Tuning a minibinder to the phosphohistidine phosphatase SixA

The target was SixA, a phosphohistidine phosphatase from a candidate division Zixibacteria bacterium. Its binding site lay mostly toward the C-terminus, across loops, strands and parts of helices. The binder had 74 residues, arranged as three helices with connecting loops. All structures and outcomes below were computed rather than measured.

Target sequence: MRFYIVRHAQAKSKEEDPERPLTEIGRQEIKQTGSLAAEREMKNVTKIFHSGKARAKETAELLAEHTNPDIKPEEAQGLQPKDDPKHWVDRLKNGEFAGDVAVVGHLPHVARLATHLLCKNADEDFFDPHGASIFCLEQDEDKKWLLKWMITPETT

Starting binder sequence: SEEEAEAERLRAQLAEGIQRLKDLEQQGGGVRIKSEDRFQKMLQRYSLEQLRQMADLVQQVLPQAAAEVARRRQ

Backbone model:
Amino acid sequence: MRFYIVRHAQAKSKEEDPERPLTEIGRQEIKQTGSLAAEREMKNVTKIFHSGKARAKETAELLAEHTNPDIKPEEAQGLQPKDDPKHWVDRLKNGEFAGDVAVVGHLPHVARLATHLLCKNADEDFFDPHGASIFCLEQDEDKKWLLKWMITPETT
Amino acid sequence: SEEEAEAERLRAQLAEGIQRLKDLEQQGGGVRIKSEDRFQKMLQRYSLEQLRQMADLVQQVLPQAAAEVARRRQ
Repeated sequence: MRFYIVRHAQAKSKEEDPERPLTEIGRQEIKQTGSLAAEREMKNVTKIFHSGKARAKETAELLAEHTNPDIKPEEAQGLQPKDDPKHWVDRLKNGEFAGDVAVVGHLPHVARLATHLLCKNADEDFFDPHGASIFCLEQDEDKKWLLKWMITPETT
Repeated sequence: SEEEAEAERLRAQLAEGIQRLKDLEQQGGGVRIKSEDRFQKMLQRYSLEQLRQMADLVQQVLPQAAAEVARRRQ
């Protein structure tokens, strides 16, 4: 099973737009990383979840368009910036999903989630990914999560 | 003690690995990591088992970060 952790792409500031939709740069970032991820088997993703915030929802929609356009992304609990990563750690541990899954969220949560899966006893968020970065985690036969690959956007 | 010596060796290994990750980040396309000050404070507080697990994590991340830097430089 593969689990994809995605930080939402670049969004407008609250001063520009209180809803904080993606910037044009942010849209190009996720189109780029999504297309690269599709070449690395992310076409097999079966579900894409997001936090419900505009920037995460838009990122998830573009991600689906470039990986598996038959998927309609869904809002899920436990993906807010300050949510406890244990919520999603427990969902994955319980074997809830039959196929590959992606979540689109926010710092610090996405970094803490990746760290908790890859390093069970660490409390610190080790990673500080750019927006639109995609981490592919894969579970081995011993139920251990391993970092399969990462993709970062090529910003100009 | 042996445990203290292993912990010191792991902290040195981690400091080296973190420096490699920072060097890759500066080349563009590597993964960003938390500030060195926060990382050093973390290492001082970690148990031996936490140090072993963090060292394993860094060894997993390094080749993936290097591969992403290489991809971007094409």

The first trial was Q53A, in the binder's third helix, where Gln53 had only grazed the target's Cys119, Lys120 and Asn121. The variant ranked better and became the best design so far. Ala53 made little contact itself, but binder residues Tyr46 and Met54 now reached target Glu124. A smaller side chain may have let its neighbors settle against this loop.

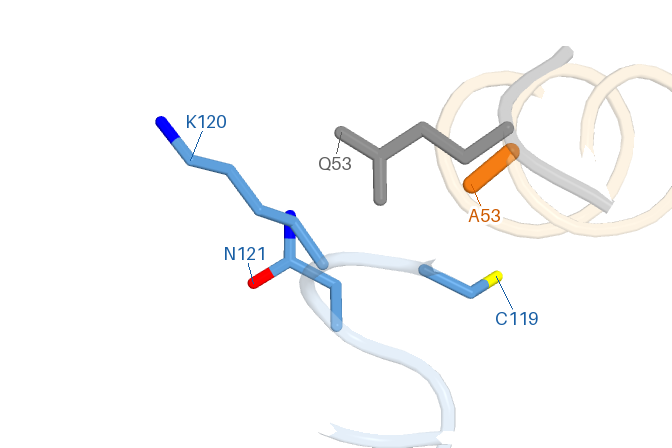
Q53A beside target Cys119, Lys120 and Asn121, with the old side chain gray, the new one orange and target residues blue. Dashes in these pictures mark polar contacts in a single prediction; some don't hold up in repeat predictions, and the text doesn't count them.

L21R changed a first-helix leucine that, in this design, had no consistent target contact. It was predicted to destabilize the complex severely and was discarded. No reliable binding pose emerged. The charge may have disturbed the binder's own hydrophobic packing, though the contacts cannot show this.

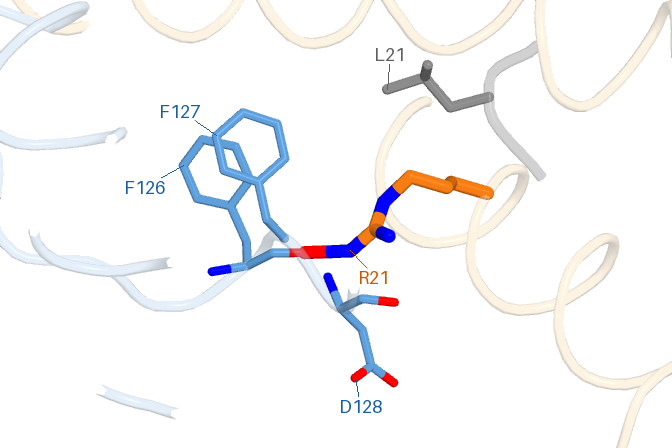
L21R with target Phe126, Phe127 and Asp128.

R32K altered a binder loop arginine that lay against target Asp128, forming a salt bridge and a backbone hydrogen bond. The substitution was computed to be unfavorable and was dropped. Lys32 kept the backbone bond but neither the packing nor the salt bridge, which passed to binder Lys34. Arginine's broad guanidinium group probably suited this aspartate better than charge alone.

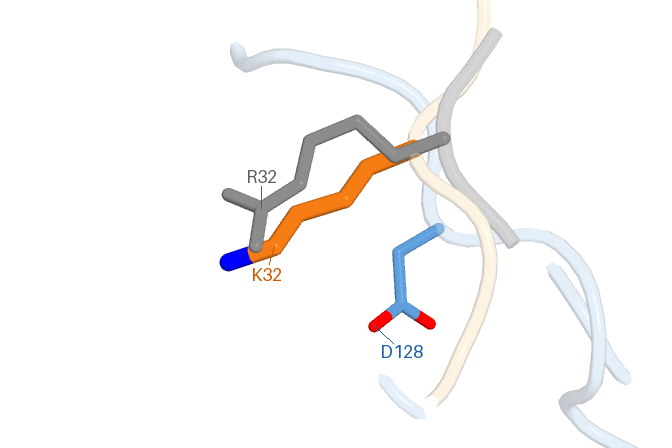
R32K with target Asp128.

Next came G29Q+M54Y+V61I. The backbone of binder Gly29 had hydrogen-bonded to target Thr152, while Met54 touched Glu124 and Val61 touched Phe127 and Leu147. The combination ranked far worse and was rejected. Gln29 lost the hydrogen bond, Tyr54 lay against target Thr115, Cys119 and Phe126, and Ile61 exchanged Leu147 for Met150. The bulky tyrosine or the loss of glycine's flexibility could have been responsible, but neither was tested alone.

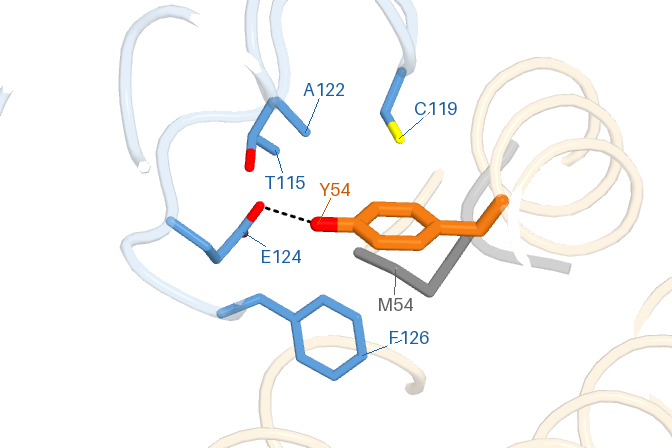
M54Y with target Thr115, Cys119, Ala122, Glu124 and Phe126.

R72K lay near the binder's C-terminus, where Arg72 had hydrogen-bonded along the target's tail at Pro153, Glu154 and Thr156. It was predicted to stabilize the complex greatly and was carried forward. Lys72 kept contact with Pro153 and Glu154 and bonded to Thr152, while binder Arg38 gained a distant salt bridge to target Asp123. The shorter side chain perhaps favored a better overall seating by holding the tail nearer its base.

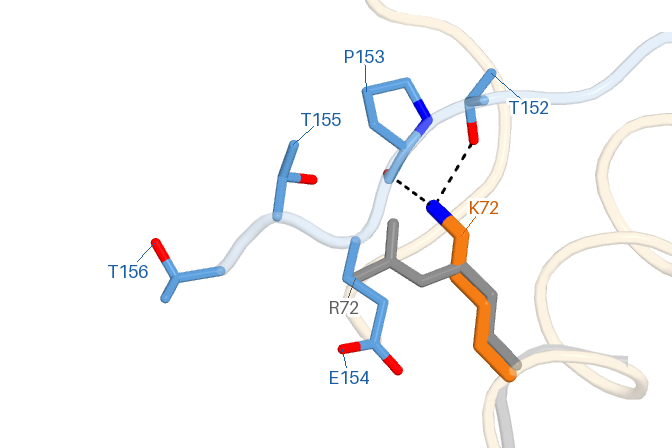
R72K with the target's tail from Thr152 to Thr156.

A53M revisited binder Ala53, which now nestled against target Asn121 and Ala122. The variant underperformed badly in silico, so alanine stayed. Met53 met Cys119 and Lys120 instead, and the bonds from binder Arg38 and Tyr46 to target Asp123 disappeared. With both glutamine and methionine inferior to alanine, this position appeared to have little room.

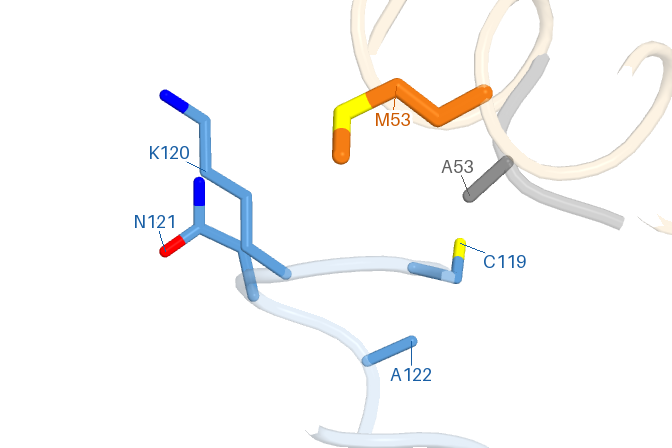
A53M with target Cys119, Lys120, Asn121 and Ala122.

L57A shortened a third-helix leucine that rested on target Leu118, Cys119 and Phe127. It ranked worse and was not kept. Ala57 touched the same residues, but binder Arg32 lost its salt bridge to target Asp128. A methyl group presumably filled this hydrophobic patch less completely.

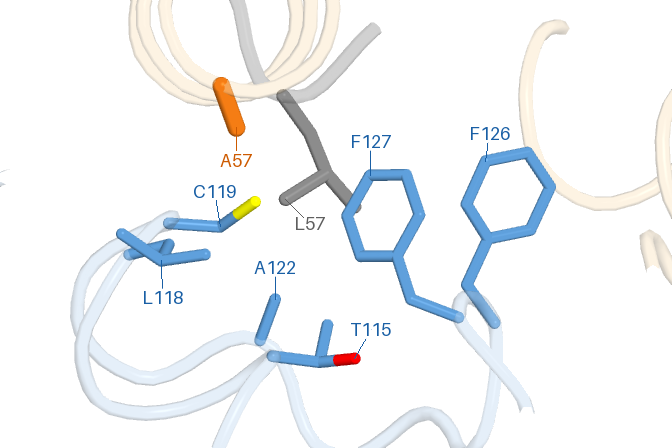
L57A with target residues including Leu118, Cys119 and Phe127.

In R38K+R71H+K72L, binder Arg38 had been paired with target Asp123, Arg71 had touched Leu36 and the Thr152 backbone, and Lys72 had held the tail. The set was computed to be highly unfavorable and was abandoned. The binder shifted, Lys38 paired with Asp125, and neither His71 nor Leu72 made lasting contact. Releasing the tail was a plausible cause, although the substitutions could not be separated.

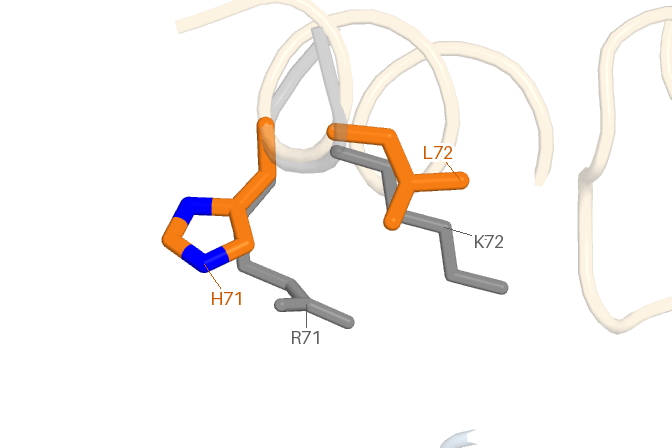
R71H and K72L, with the old binder laid onto the new pose and no target residue close enough to draw.

The next trial was K34Y+V61F+Q64T. Binder Lys34 had touched target Asp125 and bonded to the Phe126 backbone, Val61 had touched Phe127, and Gln64 had lain across Leu147, Trp149 and Met150, bonding to the Lys148 backbone. This variant outperformed the best design so far in silico and replaced it. Tyr34 retained its backbone bond, and Thr64 kept the packing without the bond. Phe61 spread across target Leu118, Phe127, Phe135, Leu147 and Met150. An aromatic ring filling this hydrophobic pocket is an attractive explanation, but the gain belonged to the whole set.

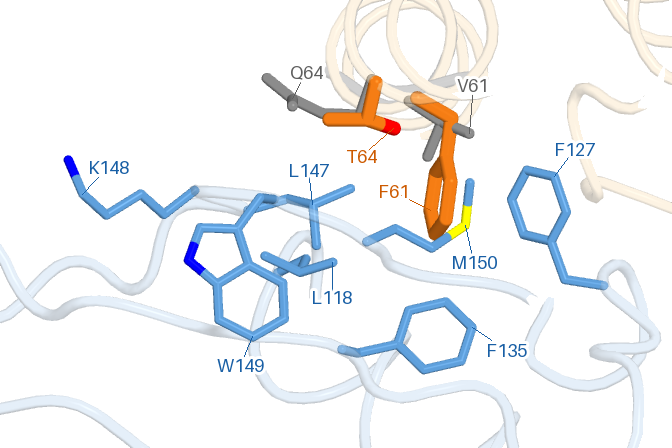
Q64T and V61F with target Leu118, Phe127, Phe135 and Leu147 through Met150.

I18M+K41R+R45K changed binder Ile18, which touched target Phe126, and two second-helix residues with no regular target partner. The result ranked much worse and was set aside. Met18 still reached Phe126, Arg41 stayed free and Lys45 brushed Glu124. Binder Ile33 lost Phe126, and Arg38 left Asp123 for neighboring acids. These rearrangements did not single out a cause.

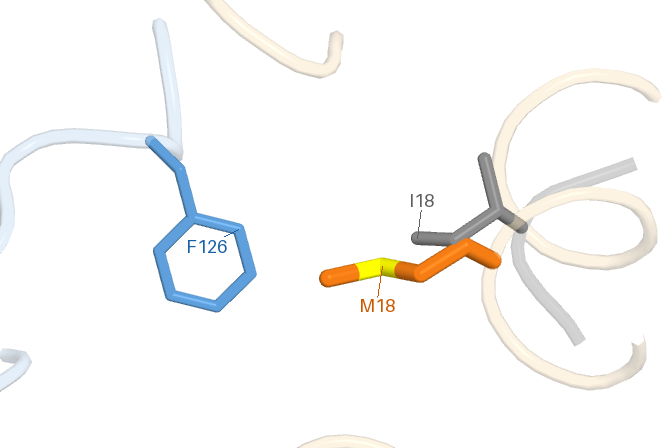
I18M with target Phe126.

In E25N+R32W+Q60A, binder Glu25 had skimmed target His130, Arg32 had engaged Asp128 and His130, and Gln60 had bonded to the Leu147 backbone. The trio was predicted to destabilize the complex strongly and was rejected. Asn25 lost contact, Trp32 merely rested on Asp128, and Ala60 could not make the side-chain hydrogen bond. The loss of polar anchors probably mattered, in keeping with R32K.

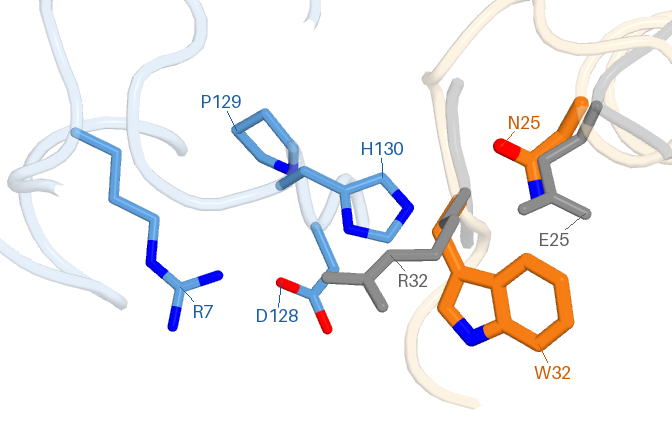
R32W and E25N with target Arg7, Asp128, Pro129 and His130.

I18M was then tried alone, replacing the binder isoleucine beside target Phe126. It ranked far worse, and isoleucine was retained. Met18 had no stable target contact, and binder Arg38 again left target Asp123. Because methionine had reached Phe126 in the earlier combination, which also fared poorly, contact alone seemed insufficient. The stiffer, branched isoleucine may have better organized the binder around that ring.

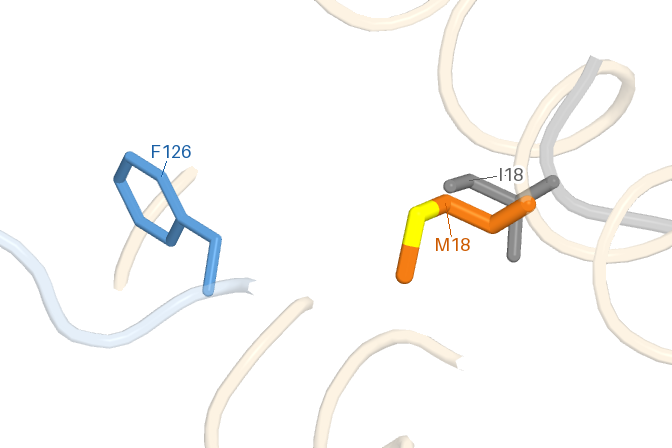
I18M on its own, with target Phe126.

L57Y replaced the binder leucine lying on target Leu118 and Cys119. It was computed to be very unfavorable and was dropped. Tyr57 added a hydrogen bond to Thr115 and packing on Phe127, yet binder Ile18 lost target Phe126 and Arg32 lost His130. The larger ring probably gained local contacts at the expense of the wider fit.

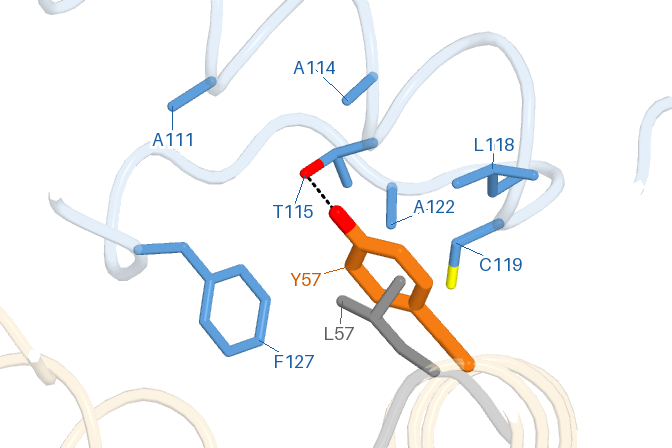
L57Y with target residues including Thr115, Leu118, Cys119 and Phe127.

V31T+Y46F+E68D involved binder Val31, on target Phe127 and Met150; Tyr46, bonded to Asp123; and Glu68, which lay on Met150 and Ile151 and bonded to Thr152. The variant underperformed by a wide margin in silico and was discarded. Thr31 moved to His130, Phe46 touched Ala122 and Glu124 without a hydrogen bond, and Asp68 lost contact. Added polarity, a missing hydroxyl and shortened reach, respectively, could each have contributed.

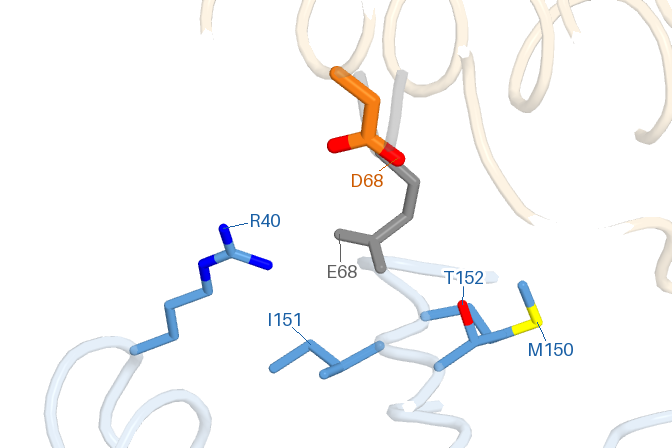
E68D with target Arg40, Met150, Ile151 and Thr152.

E8A+I18M+R45K combined substitutions at binder Glu8 and Arg45, neither in steady contact, with one at Ile18, next to target Phe126. It ranked much worse and was not adopted. Ala8 and Lys45 stayed clear of the target, and Met18 touched Phe126. Since I18M had been costly alone, it could account for the result.

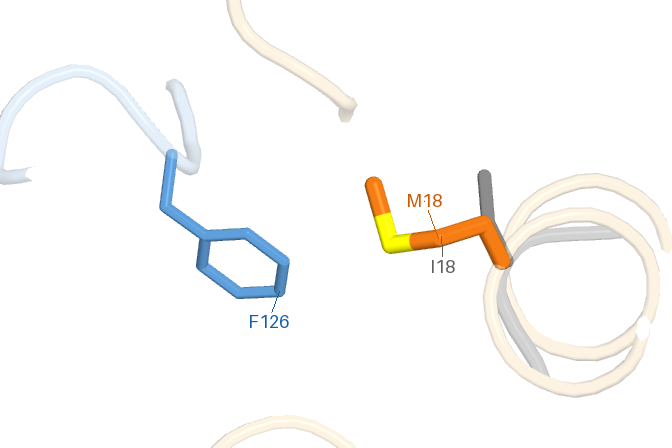
I18M from this combination, with target Phe126.

A65M lengthened a third-helix alanine that only just reached target Met150. The variant ranked about the same, so the best design so far stood. Met65 packed against Met150, but binder Val31 lost that partner. One hydrophobic contact may simply have replaced another.

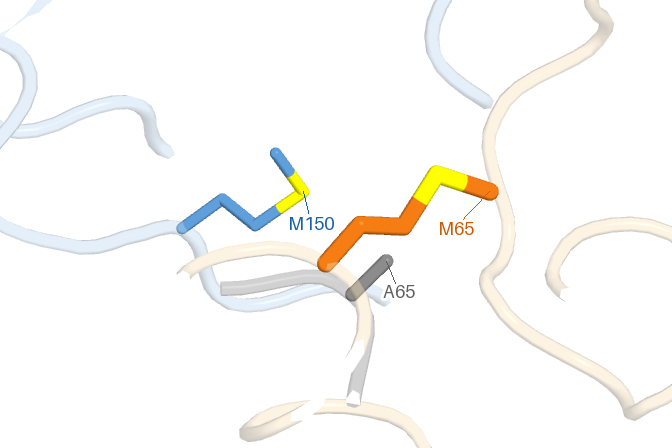
A65M with target Met150.

L57A was tried again, now alongside Phe61, with binder Leu57 resting on target Leu118 and Cys119. It was predicted to destabilize the complex greatly, more than before, and leucine stayed. Ala57 scarcely reached either residue, and binder Arg38 and Tyr46 lost their bonds to target Asp123. With alanine apparently too small and tyrosine too large, leucine seemed well matched to the space.

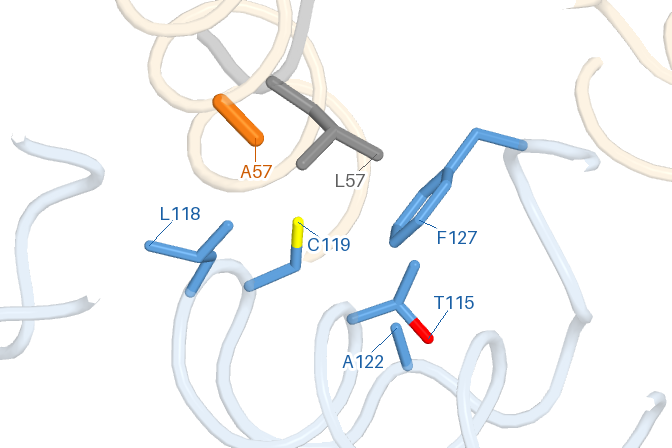
L57A with target Thr115, Leu118, Cys119, Ala122 and Phe127.

F39I replaced a second-helix phenylalanine that packed against target Phe126. It was computed to be strongly unfavorable and was rejected. Ile39 still touched Phe126, but binder Ile18 no longer did, and Arg38 lost its salt bridge to target Asp123. A flat aromatic side chain likely shaped the pocket around Phe126 better than a branched one.

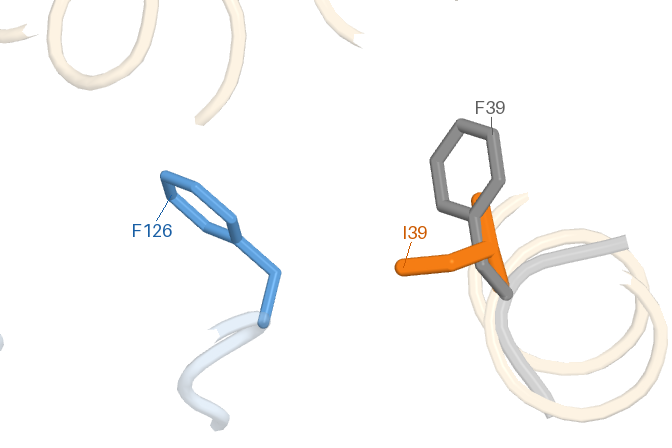
F39I with target Phe126.

The best design overall was therefore the one from the ninth trial, carrying K34Y+Q53A+V61F+Q64T+R72K. It ranked far better than the starting design, and its interface was predicted with confidence.

Final binder sequence: SEEEAEAERLRAQLAEGIQRLKDLEQQGGGVRIYSEDRFQKMLQRYSLEQLRAMADLVQQFLPTAAAEVARKRQ

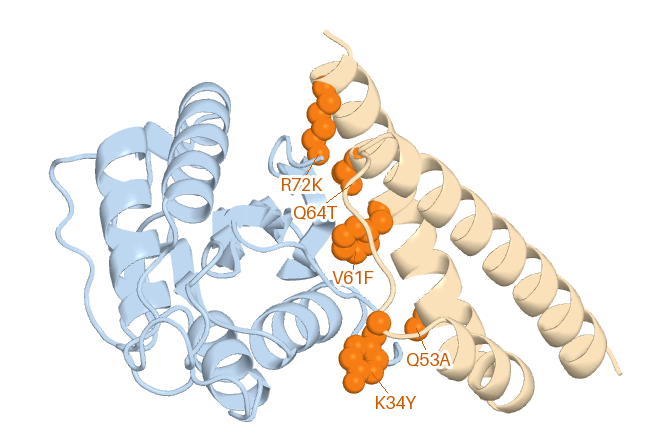
The final complex, with the target pale blue, the binder pale orange and side chains that differ from the start as orange spheres.

Against this target, the predictions favored a closely fitted hydrophobic center. Target Phe126 was surrounded by binder Ile18, Ile33, Phe39 and Met54, with branching preferred at 18 and an aromatic ring at 39. Target Leu118 and Cys119 favored a medium-sized leucine at binder position 57, and Asn121 and Ala122 a small alanine at 53. The pocket beside target Phe127 accepted Phe61, though its benefit was seen only together with Tyr34 and Thr64.

Around that center, the predictions favored specific polar partners: binder Arg32 for target Asp128, and Lys72 for the tail at Thr152 to Glu154. Binder Arg38 and Tyr46 at target Asp123, Gln60 at the Leu147 backbone, and Glu68 and Arg71 at the tail also appeared worth keeping, though each was changed only in combination. The changes to avoid were arginine at binder position 21, methionine at 18, bulk at 53, a much larger or smaller residue at 57, and loss of the ring at 39 or the arginine at 32. Extra local contacts did not reliably improve the predicted complex when the fit elsewhere suffered.